Nanobody design review: the U2 B'' RRM domain

The target was the RRM domain of the probable U2 small nuclear ribonucleoprotein B'' from Schizosaccharomyces pombe.

Target sequence: NTLYVNNLNDKINKNDLRTALYMLFSTYGTVVDIVALKTPKMRGQAHVVFFDPSAAAIAMKALKNFIFFGKEMKIQYAHS

Starting nanobody, numbered sequentially along the chain: EVQLVESGGGLVQAGGSLRLSCVASGITVEDSFLAWYRQPPGNERDWVATIFGGLTVYADSVKGRFTVSRDNAKNTLYLQMNSLEPEDTATYYCWDDFNRIWGQGTLVTVSS

Computed backbone of the complex, before any changes:
């Protein structure tokens, strides 16, 4: 039920990025949490946690190749 | 059917201002994930700004000079461009992130 998202625009304010990701992914289901860190190893990356695993699957399919703030967002299932 | 039509481009001197319009049909600009991009001559399309709900985000190169707004009654997205520089010369496009639809573009030329 958790998606790993990378290749995000890392020049975007952390709070704006979290807000935008929340608004976007909520289209597909209830979002429980979004974790986005701007450390050197974690910048441009986020985890999106859905309440329901089926919402995560729908989001991954719908947002394939989605351009987000000028960069193609890459999505995969997170390792638990 | 979703359509986006840009207008307002033209020739302007450096330091000047211009406002672009993007008239939408088939979507409601208030509820949409919309962006402005630009393509300088001979170059790839660059992201300029995005508006989604109450959130507006700008590329560093235009921050403080460009402002995105919308008029929900006219279903229109605007890009106010101030303090224009020759480097701002480009064809400007409106983009609908959800439907993945581009407008036809409007050319802005900034002379020195």
């Amino acid at each position: 039920n958790t998606l790993y998202v990378n290749n995000l625009n890392d020049k975007i304010n952390k709070n704006d990025l979290r807000t935008a990701l929340y608004m976007l992914f909520s289209t597909y289901g209830t979002v429980v949490d979004i974790v986005a860190l701007k450390t050197p190893k974690m910048r441009g990356q986020a985890h999106v946690v859905f309440f329901d695993p089926s919402a995560a699957a729908i989001a991954m399919k719908a947002l394939k190749n989605f351009i987000f703030f000028g960069k193609e967002m890459k999505i995969q299932y997170a390792h638990s | 059917e979703v359509q986006l039509v840009e207008s307002g481009g033209g020739l302007v001197q450096a330091g000047g201002s211009l406002r672009l319009s993007c008239v939408a049909s088939g979507i409601t600009v208030e509820d949409s994930f919309l962006a402005w991009y630009r393509q300088p001559p001979g170059n790839e399309r660059d992201w300029v700004a995005t508006i989604f709900g109450g959130l507006t985000v700008y590329a560093d190169s235009v921050k403080g000079r460009f402002t995105v707004s919308r008029d929900n009654a006219k279903n229109t997205l605007y890009l106010q461009m101030n303090s224009l520089e020759p480097e701002d010369t480009a064809t400007y496009y409106c983009w609908d992130d959800f439907n993945r639809i581009w407008g036809q573009g409007t050319l802005v030329t900034v002379s020195s």

All structures and binding effects described here came from computation, not from experiment.

The first candidate, F33V+F52W+L55G, was predicted to impair binding severely. In the starting nanobody, Phe33 in CDR1 lay against target Phe68, while in CDR2 Phe52 met target Met23 and Leu55 met target Asp16 and Ala20. Shrinking two of these side chains while enlarging the third may have spoiled the fit, but the variant could not be placed reliably.

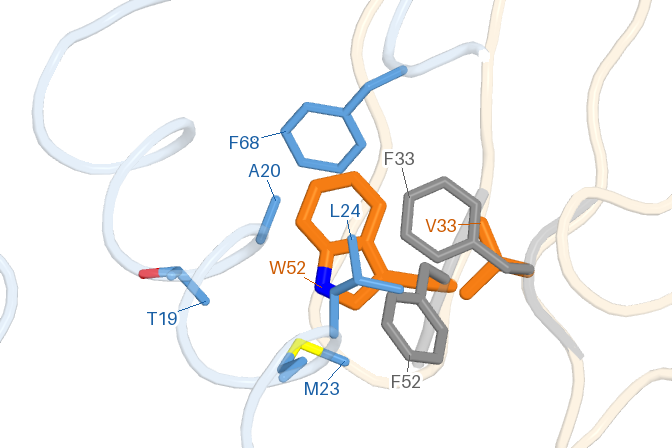
F52W and F33V laid onto the earlier design's pose, with old side chains gray, new ones orange, and target residues, including Met23 and Phe68, blue. In every panel, a dashed line is a polar contact in that particular model; the text goes by what most predictions agree on, which may be fewer bonds.

With G53T+F98R+R100L, computed binding went down. In CDR3, Phe98 had rested on target Leu24 and Phe66, and Arg100 had hydrogen-bonded to the target backbone at Ala62 and Lys64. Binder Gly53 had only grazed target Met23. The new pose was uncertain, though a charge would suit the Phe98 site poorly and a leucine side chain cannot donate hydrogen bonds.

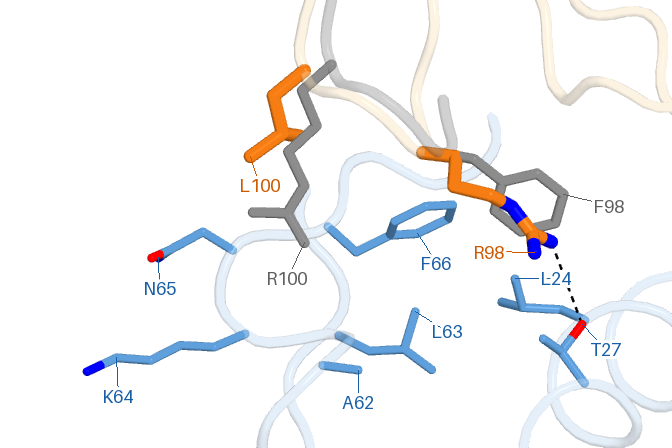
F98R and R100L with target Leu24, Ala62, Lys64 and Phe66.

G53A+L55F+D97L weakened the modelled interaction. It added bulk in CDR2 near the target helix bearing Asp16, Ala20 and Met23, and replaced binder Asp97, a neighbor of target Phe66. Extra hydrophobic surface was not enough here, and without a dependable structure the cause stayed unclear.

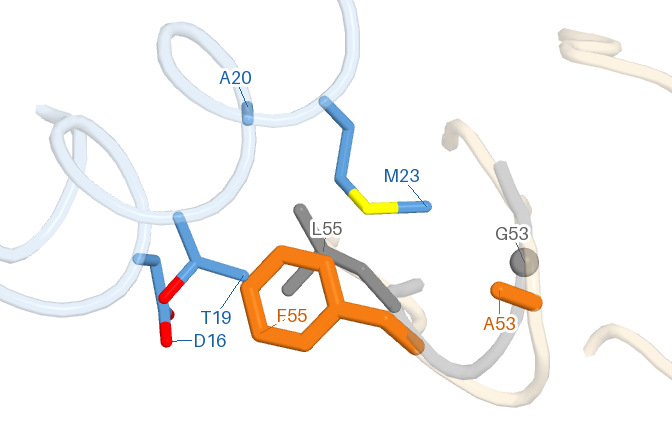
L55F and G53A beside target Asp16, Thr19, Ala20 and Met23.

F33Y+F98S+R100Y was predicted to destabilize the complex greatly. Serine removed the binder ring that had covered target Leu24 and Phe66, tyrosine replaced the arginine that had reached the target backbone, and the ring facing target Phe68 gained a hydroxyl. Any of these could have contributed, as the new contacts were unresolved.

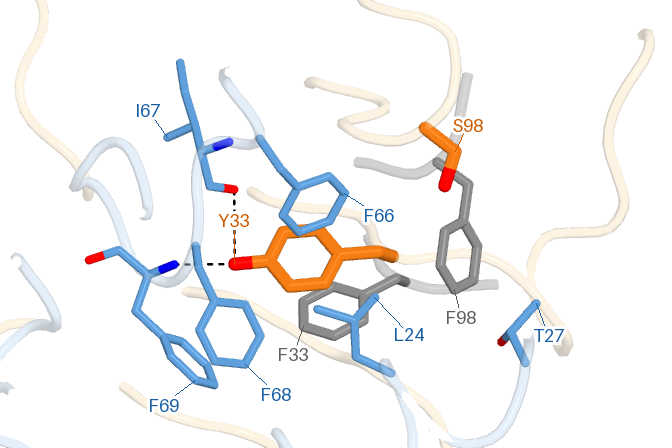
F33Y and F98S with target Leu24, Phe66 and Phe68.

For F33I+T50I+F52W, computed binding fell sharply. The original binder residues had touched target Phe68, Phe69 and Met23, respectively. All three replacements were hydrophobic, which suggested that shape mattered too, although no trustworthy pose emerged to show how.

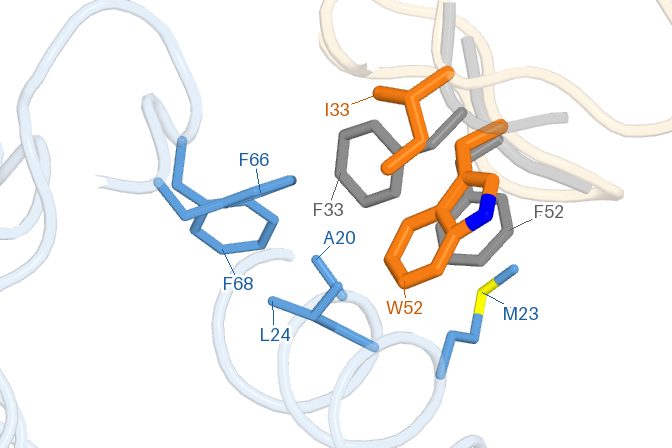
F52W and F33I near target Met23, Leu24 and Phe68.

F33Y+V57P+R100P was predicted to impair binding, so the starting nanobody remained the working design. Its Val57 had sat against target Ile12 and Phe69. The prolines may have distorted the binder backbone, and Pro100 could not supply arginine's hydrogen bonds, but the variant's placement was uncertain.

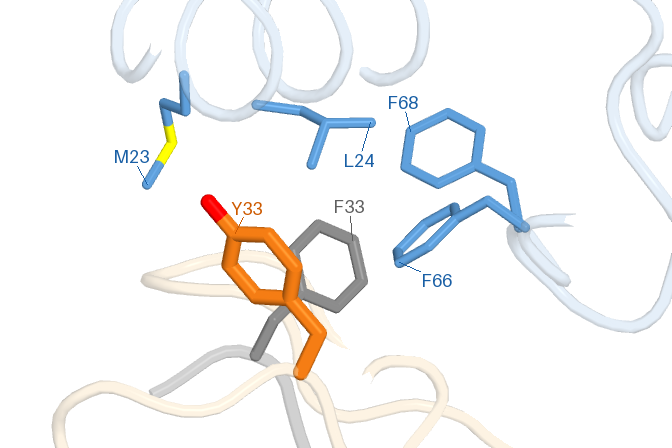
F33Y among target Met23, Leu24, Phe66 and Phe68.

T28N+D97S+R100K strengthened the modelled interaction and became the working design. Binder position 28 had no steady target contact before or after. Ser97 stayed against target Phe66, while Lys100 kept the hydrogen bond to the backbone of target Lys64 but gave up Ala62 and Phe66. Removing a carboxylate beside an aromatic ring may have helped, but the contacts alone did not explain the gain.

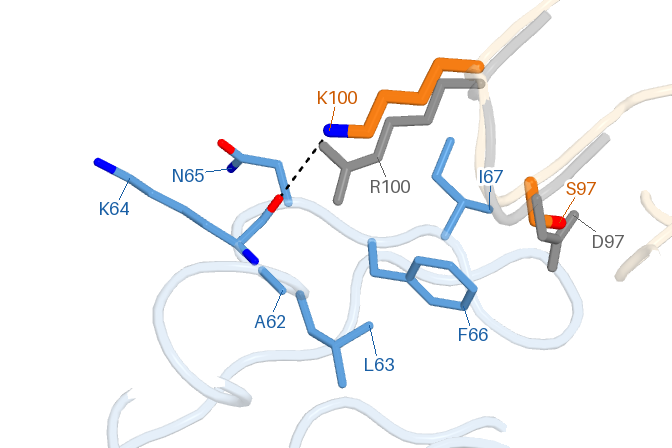
R100K and D97S along the target stretch from Ala62 to Ile67.

With F52Y+V57Q+F98W, the modelled interaction became much weaker. In the working design, Phe52 touched target Met23 and Leu24, Val57 touched target Ile12, Asp16 and Phe69, and Phe98 bridged target Leu24 and Phe66. A longer polar residue at 57 or a larger ring at 98 might have fitted poorly, but there was no reliable pose to check.

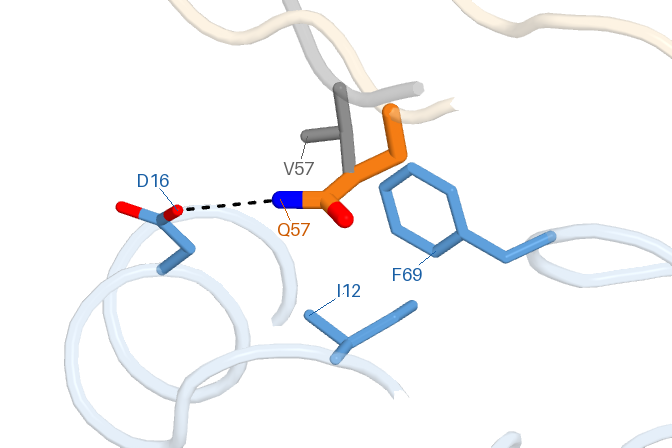
V57Q with target Ile12, Asp16 and Phe69.

G54A+S97D+F98W lowered computed binding. Binder Trp98 still reached target Leu24 and Phe66, and Asp97 touched target Phe66 and Ile67, while Ala54 lost glycine's faint contact with target Met23. Elsewhere, binder Leu55 left target Asp16, and binder Lys100 lost its hydrogen bond to target Lys64. Accommodating these edits may have shifted the rest of the interface.

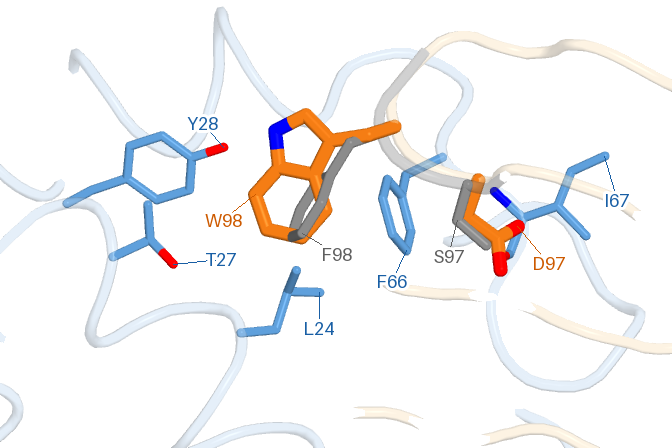
F98W and S97D beside target Leu24, Phe66 and Ile67.

F52Y alone left computed binding essentially unchanged and was not kept. Binder Tyr52 lay against target Met23 and Leu24 just as phenylalanine had, suggesting that the ring did the work and the hydroxyl was tolerated. The earlier loss with F52Y+V57Q+F98W therefore probably involved the other edits.

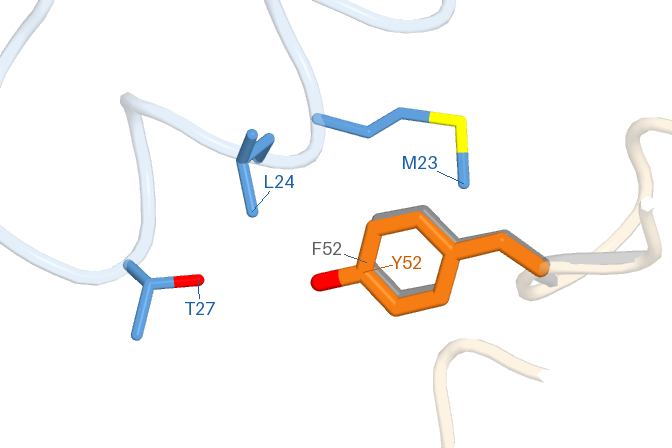
F52Y with target Met23, Leu24 and Thr27.

V29I+S32E+F52Y was predicted to stabilize the complex, and all three edits were carried forward. Neither CDR1 position contacted the target steadily, and binder Tyr52 kept the same partners. In CDR3, however, Ser97 gained a hydrogen bond to the backbone of target Ile67, and Lys100 settled against target Asn65. Since F52Y alone had been neutral, the CDR1 edits probably contributed indirectly, perhaps through loop shape.

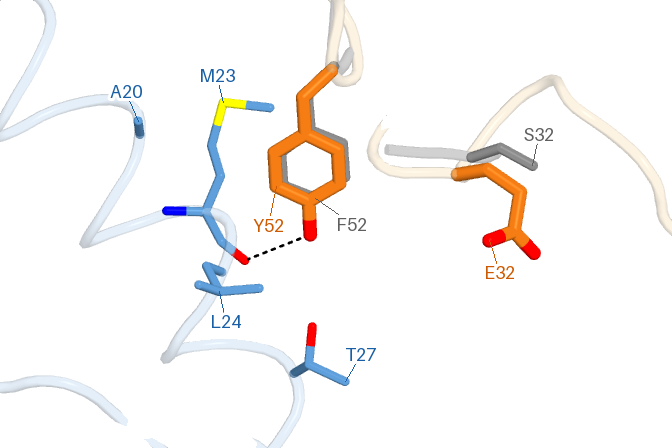
F52Y and S32E, shown with target Ala20, Met23, Leu24 and Thr27.

F98L sent computed binding steeply down. Binder Leu98 still touched target Phe66 but no longer reached Leu24. Binder Trp95 and Ser97 also lost their respective contact and hydrogen bond with target Ile67, and binder Lys100 left target Asn65. This single edit suggested that the phenyl ring both spanned a hydrophobic patch and held the surrounding CDR3 in place.

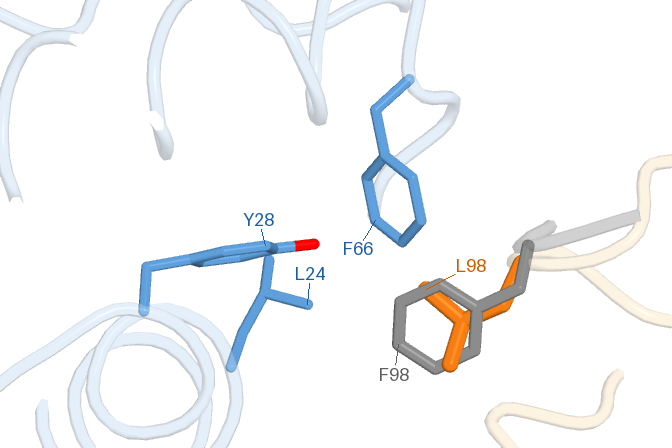
F98L near target Leu24, Tyr28 and Phe66.

T50S+S97N+F98Y was predicted to impair binding heavily. Binder Ser50 stayed on target Phe69, and Asn97 preserved both the contact with target Phe66 and the bond to the Ile67 backbone. Binder Tyr98, by contrast, only brushed target Leu24 and lost Phe66, while Lys100 parted from target Asn65. A poorly accommodated hydroxyl at 98 was a plausible cause, though it was not isolated.

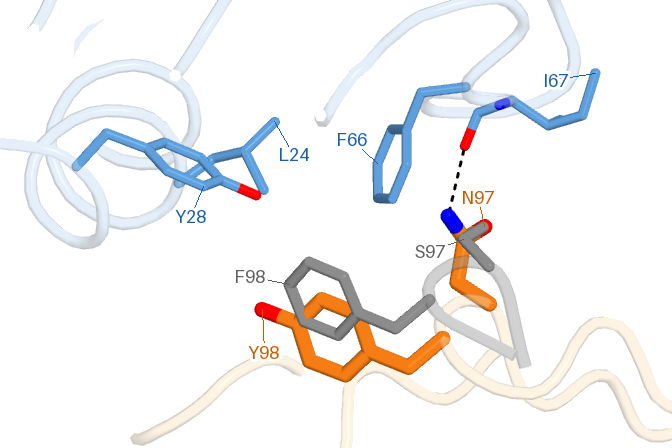
S97N and F98Y with target Leu24, Tyr28, Phe66 and Ile67.

T50P+F98Y+K100R made the modelled interaction far weaker. Binder Pro50 remained on target Phe69. Tyr98 hydrogen-bonded to target Tyr28 and kept Phe66 but lost Leu24, and Arg100 bonded to the target backbone at Lys64 and Asn65. Other binder rings shifted: Phe33 traded target Phe68 for Leu24, Tyr52 traded target Met23 for Ala20 and Phe68, and Trp47 lost target Gly70. The added hydrogen bonds apparently did not compensate for the rearranged packing.

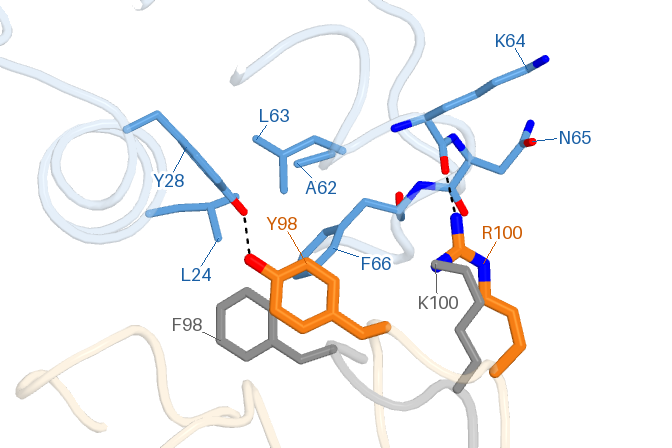
F98Y and K100R with target Leu24, Tyr28, Lys64, Asn65 and Phe66.

F33I+L55Y+V57F was predicted to destabilize the complex markedly. Binder Ile33 kept target Phe66 but lost Phe68. Tyr55 moved from target Asp16 and Ala20 to Thr19 and Met23, and Phe57 exchanged target Ile12 for Ala20. CDR3 also lost its hydrogen bond to target Ile67 and its contact with Asn65. Less reach at 33 and more bulk in CDR2 may together have unseated the nanobody.

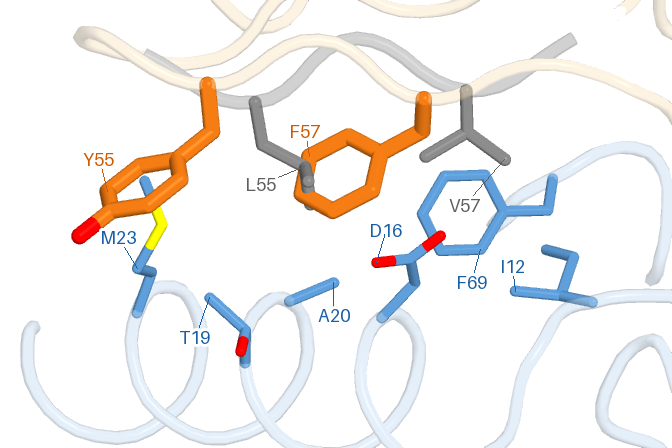
L55Y and V57F beside target Ile12, Asp16, Thr19, Ala20, Met23 and Phe69.

With F33S+F98M+K100E, computed binding dropped a long way. These edits removed the binder rings that had engaged target Leu24, Phe66 and Phe68, and reversed the charge beside target Asn65. Lost aromatic packing was a reasonable explanation, though the resulting complex was too uncertain to interpret.

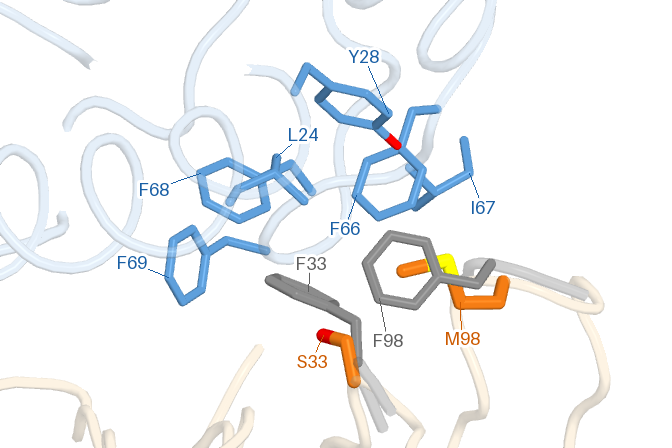
F98M and F33S with target Leu24, Phe66 and Phe68.

W95Y was predicted to improve binding and joined the working design. In CDR3, Tyr95 lay against target Ile67 as tryptophan had, and elsewhere binder Leu55 lost its contact with target Asp16. The smaller ring may have fitted more comfortably, but the contacts offered no clear reason for the gain.

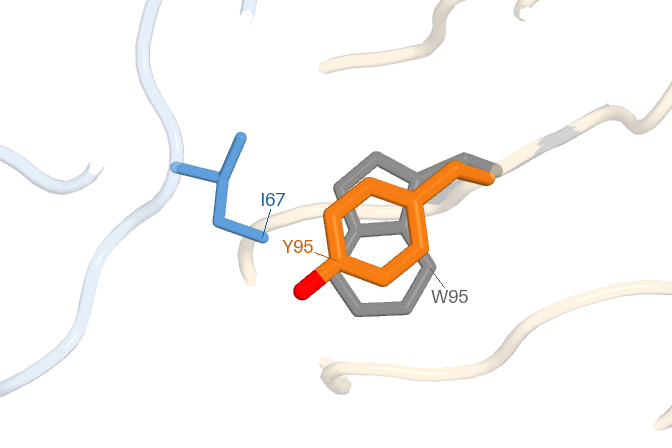
W95Y next to target Ile67.

F98L, now alongside Tyr95, greatly weakened the modelled interaction and was not kept. Leucine again held target Phe66 and missed Leu24. Binder Ser97 lost its bond to target Ile67, Lys100 left target Asn65, and Phe33 left target Phe69. The same result in both backgrounds supported a role for Phe98 in seating its neighbors.

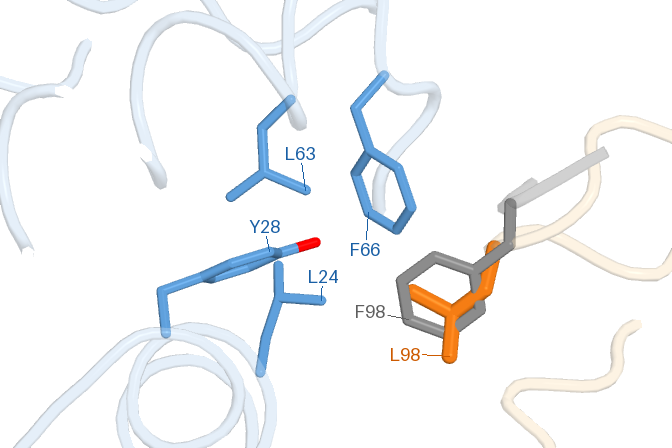
F98L with target Leu24, Tyr28, Leu63 and Phe66.

The best design overall carried T28N+V29I+S32E+F52Y+W95Y+D97S+R100K. Its predicted binding was much stronger than that of the starting nanobody, and its interface was modelled with confidence.

Final sequence: EVQLVESGGGLVQAGGSLRLSCVASGINIEDEFLAWYRQPPGNERDWVATIYGGLTVYADSVKGRFTVSRDNAKNTLYLQMNSLEPEDTATYYCYDSFNKIWGQGTLVTVSS

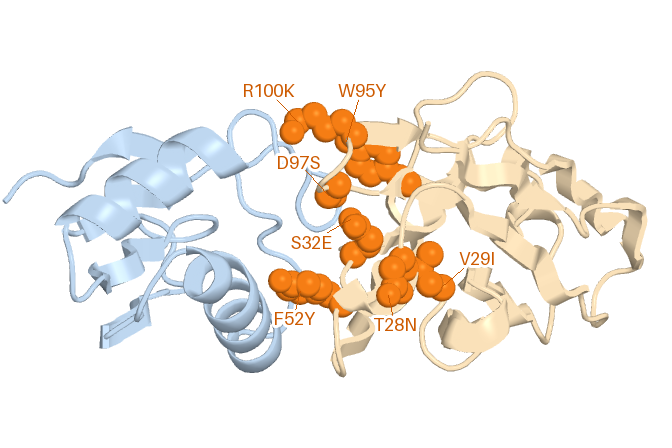
The whole final complex, with the target pale blue, the binder pale orange and side chains that differ from the start as orange spheres.

The predictions favored a binder that fitted closely over the target's helical face around Ala20, Met23 and Leu24 and its loop from Phe66 to Gly70. The clearest preference was phenylalanine at binder position 98, spanning target Leu24 and Phe66. Every candidate that replaced it fared worse. The same held for binder Phe33, against target Phe66, Phe68 and Phe69, although it was never edited alone. Framework Tyr37, bonded to the backbone of target Gly70, and Trp47, against target Ile12, Phe69 and Gly70, were never varied.

Around that core, the favored binder had phenylalanine or tyrosine at 52 and modest side chains in Thr50, Leu55 and Val57. In CDR3 it had tyrosine rather than tryptophan at 95, a small neutral Ser97 bonded to the backbone of target Ile67, and Lys100 beside target Asn65. The last two, like the CDR1 edits, were supported only in combination. The predictions disfavored candidates that put larger rings at 52, 55 or 57, introduced interface prolines, or gained hydrogen bonds at the expense of the existing aromatic packing.